Engineer: The target is a bacterial plasmid stabilization protein: MKIEIRSSLLKDIKKIQKAQKLRLEEVYLSLKECEEIAQIPNIKKLKGFENFYRIRIGDYRLGLAIEDDMVILLHFLHRKDIYKFFP

The starting design is a 69-residue minibinder: SEEEEEEEDAGDDAWDKAFNAALDEAIELLEAAERSGASGKEREAVQRRAQEVLERAFARVRAEEEEED

Structure prediction before any mutation:
Amino acid sequence: MKIEIRSSLLKDIKKIQKAQKLRLEEVYLSLKECEEIAQIPNIKKLKGFENFYRIRIGDYRLGLAIEDDMVILLHFLHRKDIYKFFP
Amino acid sequence: SEEEEEEEDAGDDAWDKAFNAALDEAIELLEAAERSGASGKEREAVQRRAQEVLERAFARVRAEEEEED
Repeated sequence: MKIEIRSSLLKDIKKIQKAQKLRLEEVYLSLKECEEIAQIPNIKKLKGFENFYRIRIGDYRLGLAIEDDMVILLHFLHRKDIYKFFP
Repeated sequence: SEEEEEEEDAGDDAWDKAFNAALDEAIELLEAAERSGASGKEREAVQRRAQEVLERAFARVRAEEEEED
């Protein structure tokens, strides 16, 4: 699938440990290679929003939006923090 | 003092600096494009470059993990 990344995501990544960087990399590459977003495990749509989703990665959440064929990666934060900034 | 902090993070400081410098490059590319209102092919080119930078940074993290073993 086509991916767009936002500077907010990159700022979040600077603050996480190496192990979480590697887990995020695996999901990022899977998103690039997948044909349909439903193939990604641990993904859920956010209630009350049309196009916002999150992917669970351990205690972290990858916040994203989907527009047509594009996956827009917005935030990667601990589950306690992500909903202060996302969506 | 600084020596105590450097001793604790000596190995990780070099890696963190290189990783963060790469991400700072990608962040500036993206934010400059947003400020200028880039669209179409210009936006796609910026995204491609920023993702290349990110992917290389991730690859360095993985390679350094293997070298430590």

Where do they meet?

Analyst: The binder's two helices cover target I5, L10, I13, L22, L24 and Y28, a hydrophobic surface bordered by lysines and glutamates. All structures and effects here are computed, and none is confirmed by experiment.

Engineer: On binder helix 1, A26 grazes target L10, and I27 packs against L10 and K11. Which way do A26S and I27M push binding?

Analyst: Downward, by prediction. Both keep their contacts, but binder E31 loses its hydrogen bond to target S7. Polar serine or flexible methionine may suit L10 less well.

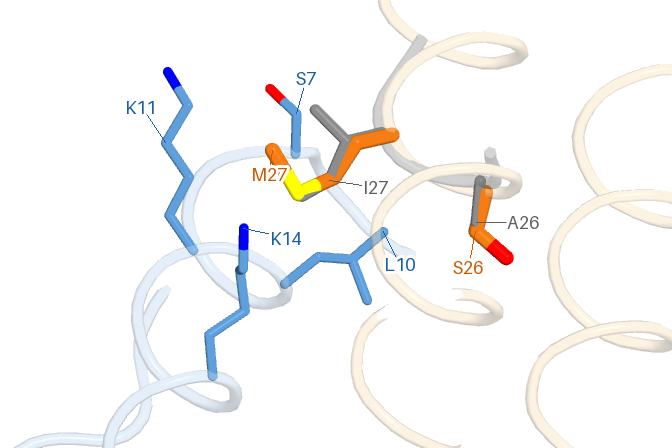
I27M and A26S near target L10 and K11, with old side chains gray, new ones orange and target residues blue. In every panel, a dashed line is a polar contact in that particular model; only those that persist from model to model count as bonds in the text.

Engineer: Binder L30 rests on target I5, R6 and S7; E67 has no lasting contact. Where does a candidate with L30I and E67R stand?

Analyst: Level with the working design in predicted binding. I30 keeps only I5 and R67 stays free, so the other two contacts look dispensable.

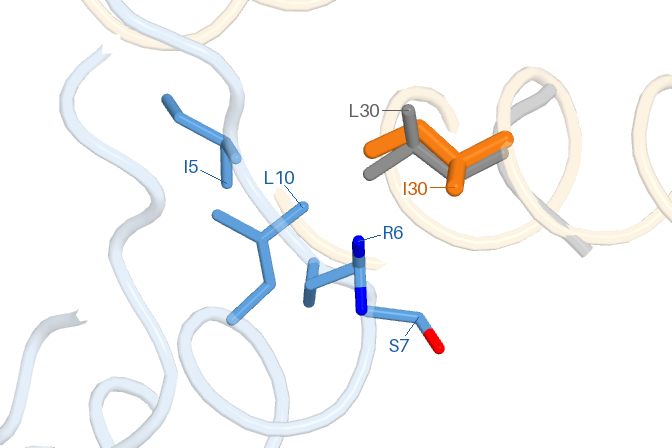
L30I beside target I5, R6, S7 and L10.

Engineer: On helix 2, binder R43 pairs with target E4 but sits near positive R6, while F58 covers target K21, L24 and E25. How do R43L and F58R compare?

Analyst: Predicted affinity falls short. L43 only brushes E4, and R58 pairs with E25 but leaves K21 and L24. The new salt bridge apparently cannot repay the lost one plus the aromatic packing.

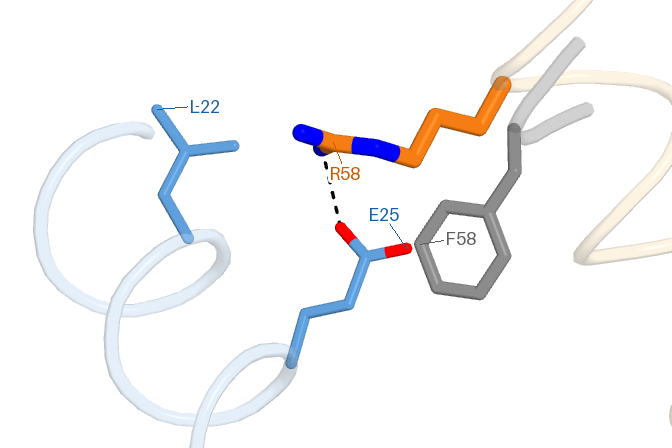
F58R near target L22 and E25, with the old binder overlaid on the new pose.

Engineer: Binder N20 lies against target K14, and L54 against target L10. Would you keep N20K and L54I?

Analyst: Either way; predicted binding holds, so the working design stays. K20 still meets K14, and I54 touches both I5 and L10, plausibly a like-for-like hydrophobic swap.

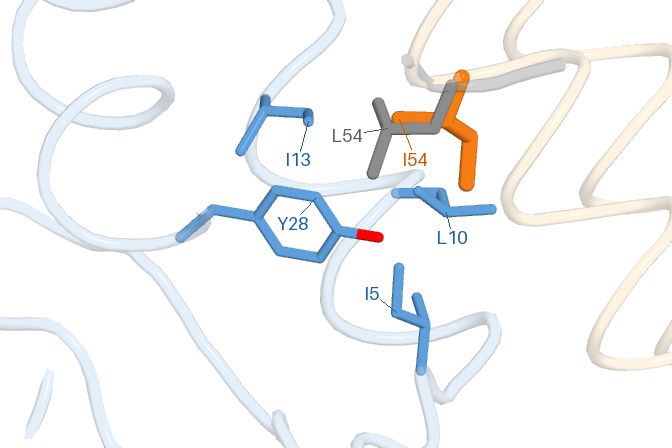
L54I among target I5, L10, I13 and Y28.

Engineer: Binder A26 skims target L10; R62 packs on target L22 and pairs with E25. Should I worry about A26M with R62H?

Analyst: Yes, binding is predicted to worsen. M26 packs against L10, and H62 keeps L22 but only hydrogen-bonds to E25. Losing the charge pair may matter, as may binder L54 leaving target L10.

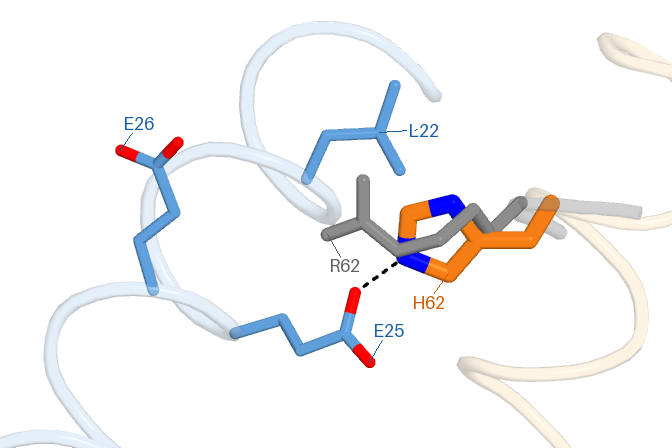
R62H beside target L22, E25 and E26.

Engineer: Binder Q47 touches target E4 and hydrogen-bonds to the I5 backbone; A50 grazes I5. Where do Q47M and A50I send binding?

Analyst: Down, in the prediction. Both pack on I5, but methionine cannot replace the backbone hydrogen bond, and binder Q51 loses its bond to target Y28. This strand seems to need polar partners.

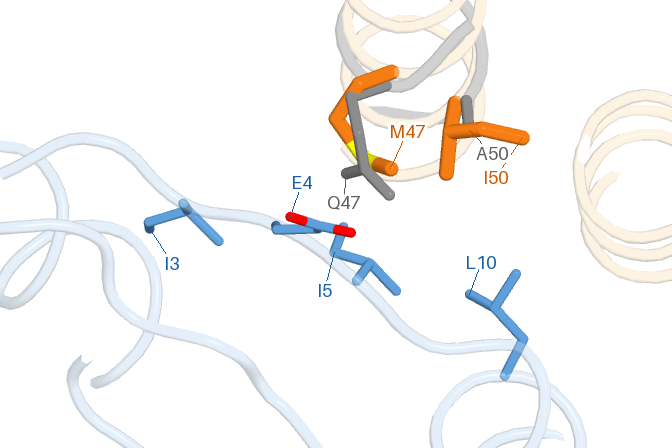
Q47M and A50I near target I3, E4, I5 and L10.

Engineer: Binder D16 has no stable contact, and E68 forms a salt bridge with target K18. Where do D16N and E68R place the candidate?

Analyst: Ahead in predicted binding, so it becomes the working design. N16 brushes target K21, R68 sits near like-charged K18, and binder R62 gains a salt bridge to target E26. That bridge may help, but the contacts explain this poorly.

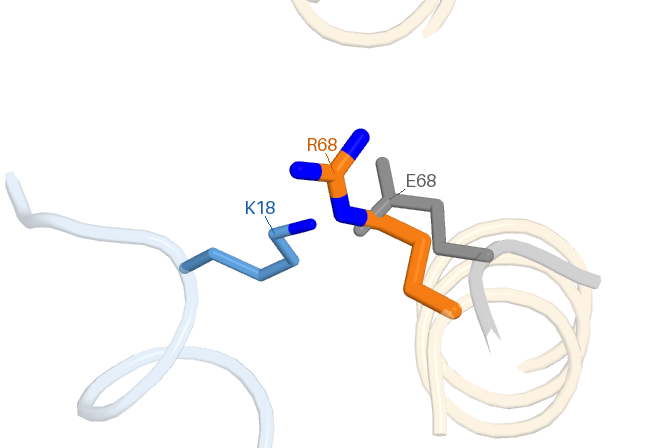
E68R beside target K18.

Engineer: Binder A45 is off the interface; E65 now pairs with target K18 and packs on L22. How do A45R and E65A measure up?

Analyst: Modelled affinity is a close match. R45 finds no partner and A65 merely skims L22, suggesting this salt bridge is expendable.

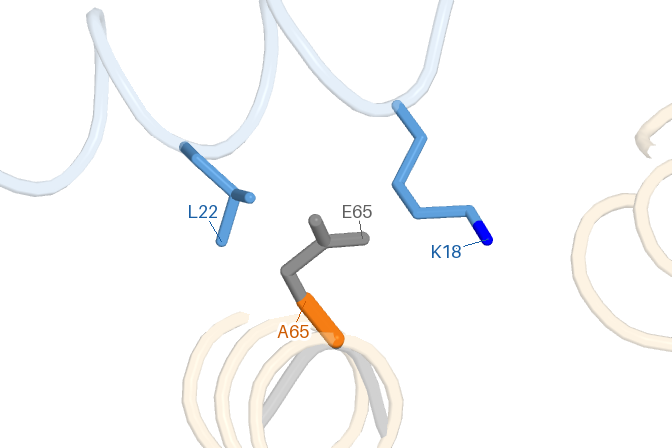
E65A near target K18 and L22.

Engineer: Binder D12 grazes target K18, and L30 still covers target I5, R6 and S7. Keep or drop D12N with L30I?

Analyst: Predicted binding doesn't shift, so neither is adopted. N12 loses K18 and I30 again holds only I5. The lost contacts are probably peripheral.

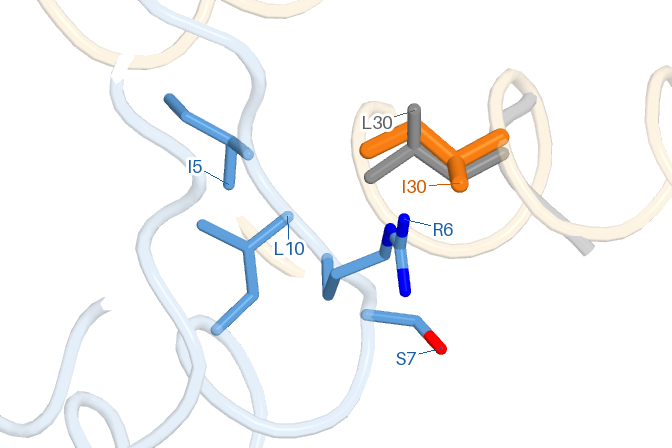
L30I next to target I5, R6, S7 and L10.

Engineer: Binder Q51 packs on target I3 and I5 and hydrogen-bonds to the I3 backbone and Y28; R68 neighbors target K18. Could Q51H with R68E hurt?

Analyst: Yes, weaker binding is expected. H51 keeps those contacts and adds Y28 packing, while E68 fails to regain K18. Binder E31 also leaves target S7, but neither edit can be singled out.

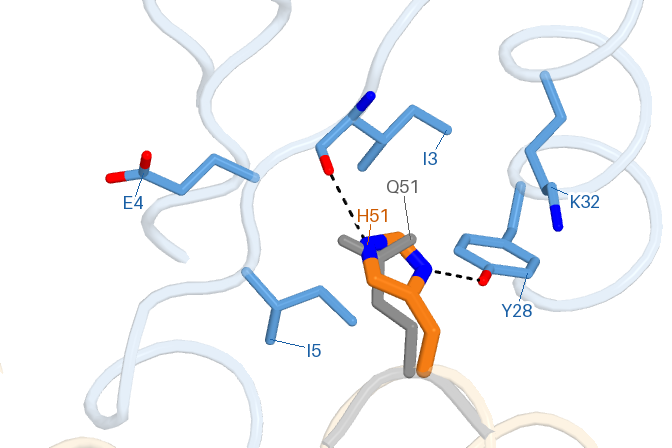
Q51H among target I3, E4, I5, Y28 and K32.

Engineer: Binder D24 pairs with target K14; R62 holds target L22, E25 and E26. In which direction do D24Q and R62M move binding?

Analyst: Downward, as modelled. Q24 hydrogen-bonds to K14 and M62 just rests on E25. Both give up salt bridges, the likely cost.

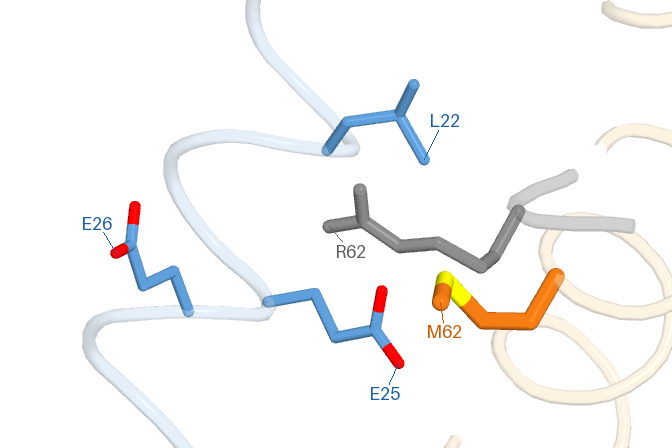
R62M near target L22, E25 and E26.

Engineer: Neither binder R60 nor terminal D69 contacts the target steadily. Where does the candidate with R60V and D69Q stand?

Analyst: Ahead on predicted binding, and both edits carry forward. Neither new residue engages the target. Binder L54 gains target Y28, while F58 loses target K21 and R62 loses target E26. Any benefit is presumably indirect.

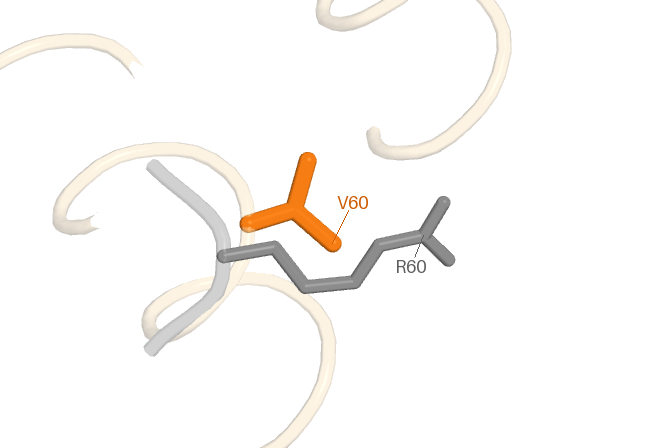
R60V, with no target residue close enough to draw.

Engineer: Binder L30 lies along target I5, R6 and S7, and Q51 links target I3, I5 and Y28. How does combining L30I and Q51H compare?

Analyst: It matches the working design in computed affinity. I30 retains I5, and H51 preserves both hydrogen bonds while packing on Y28. Histidine looks tolerable, which hints that R68E drove the earlier decline.

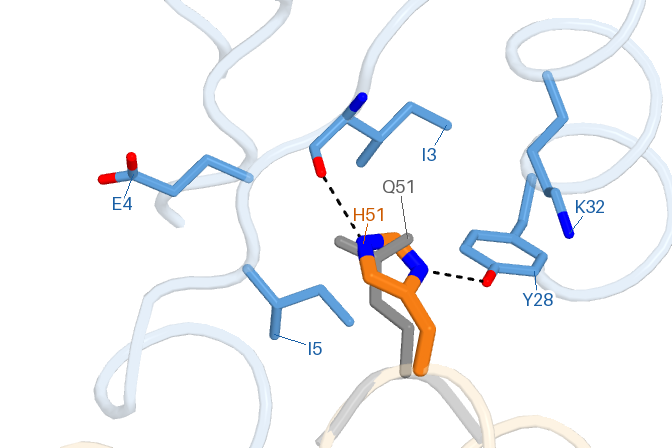
Q51H beside target I3, E4, I5, Y28 and K32.

Engineer: Binder E44 has no steady partner; E65 contacts target K18 and L22. Would you keep E44R and E65A?

Analyst: There's no need; predicted binding is about the same. R44 stays free and A65 only brushes L22, so the K18 pairing again seems optional.

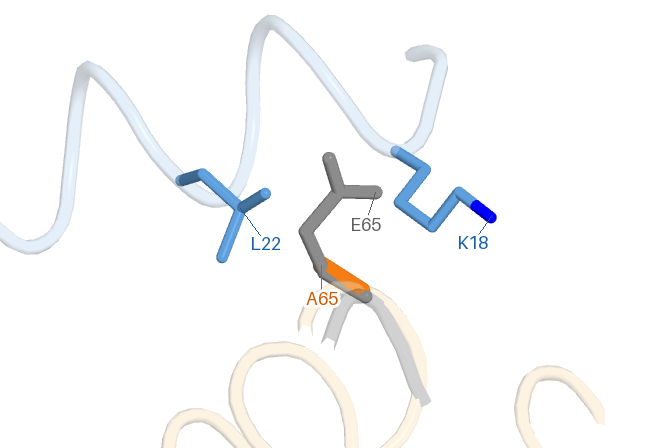
E65A beside target K18 and L22.

Engineer: Binder F19 packs against target I13 and K21, and L23 against target L10, I13 and K14. Are F19M and L23Q a concern?

Analyst: Yes, predicted binding drops. M19 makes no lasting contact, Q23 keeps only K14, and binder W15 loses target K18 and K21. Uncovering hydrophobic I13 probably loosens this stretch of helix.

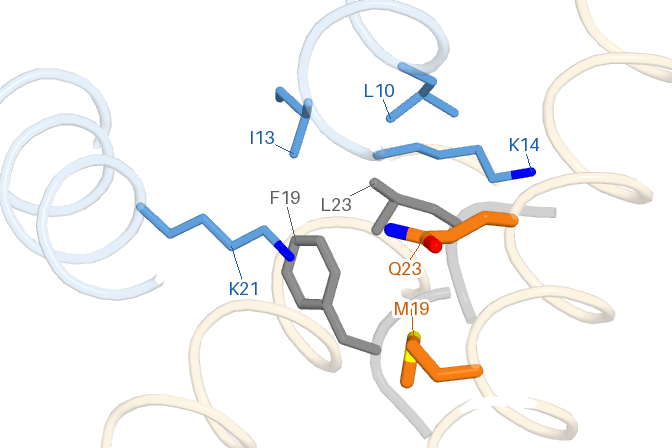
L23Q and F19M near target L10, I13, K14 and K21.

Engineer: Binder L23 covers target L10, I13 and K14, while L54 covers target I5, L10 and Y28. Which way do L23Y and L54F take binding?

Analyst: Sharply downward, by prediction. F54 reaches target L9, I13 and L24, but both rings lose L10, and binder F19 loses target I13. The added bulk likely disturbs a snug core.

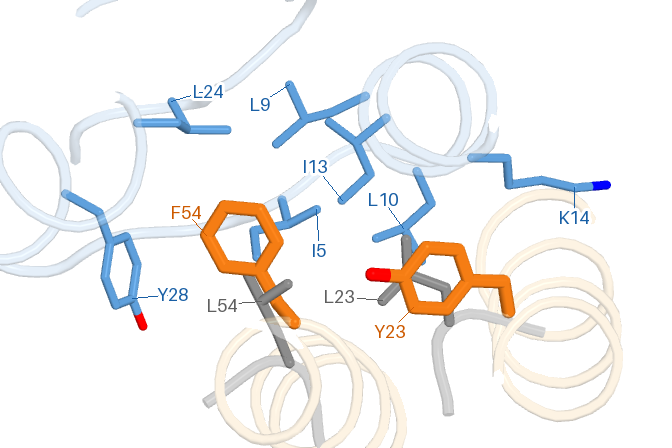
L54F and L23Y among target I5, L9, L10, I13, K14, L24 and Y28.

Engineer: Binder L54 sits on target I5, L10 and Y28, and R62 holds target L22 and E25. Where do L54W and R62Y leave the candidate?

Analyst: Far behind in predicted binding. W54 gains target L9, I13 and L24 but loses I5, binder F58 loses target L24, and Y62 has no stable contact. Crowding and the missing salt bridge could both contribute.

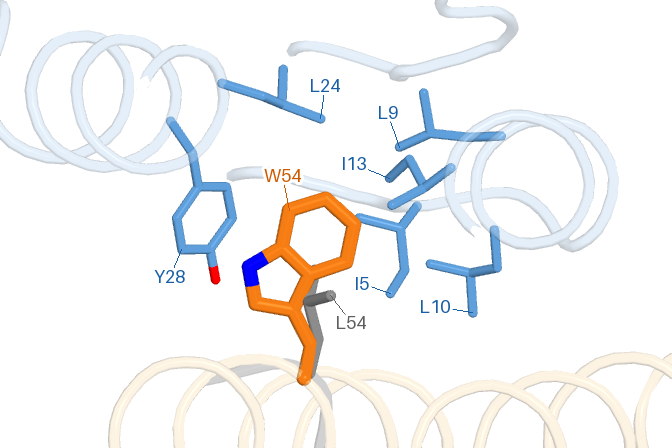
L54W among target I5, L9, L10, I13, L24 and Y28.

Engineer: Which design is best overall?

Analyst: The one carrying D16N, R60V, E68R and D69Q, predicted to bind far better than the start, with a confidently modelled interface: SEEEEEEEDAGDDAWNKAFNAALDEAIELLEAAERSGASGKEREAVQRRAQEVLERAFAVVRAEEEERQ

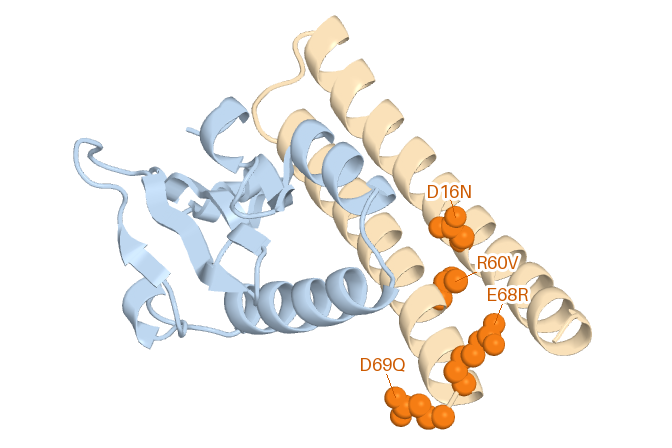
The final complex, with the target pale blue, the binder pale orange and changed side chains as orange spheres.

Engineer: What does this target want from a binder?

Analyst: The predictions favor a closely fitted hydrophobic core: binder F19, L23 and I27 over target L10 and I13, F58 on target L24, and leucine or isoleucine at binder 30 and 54. They favor hydrogen-bonding side chains at binder 47 and 51 for the target strand's backbone, and binder D24, R43 and R62 opposite target K14, E4 and E25. Binder E65 appears optional.

They disfavor aromatic bulk at binder 23 and 54, polar or charged replacements in the core, and losing arginine at 62. The gains arise at or beyond the rim, with no clear contact explanation. Since all edits come in pairs, each single-position preference remains an inference.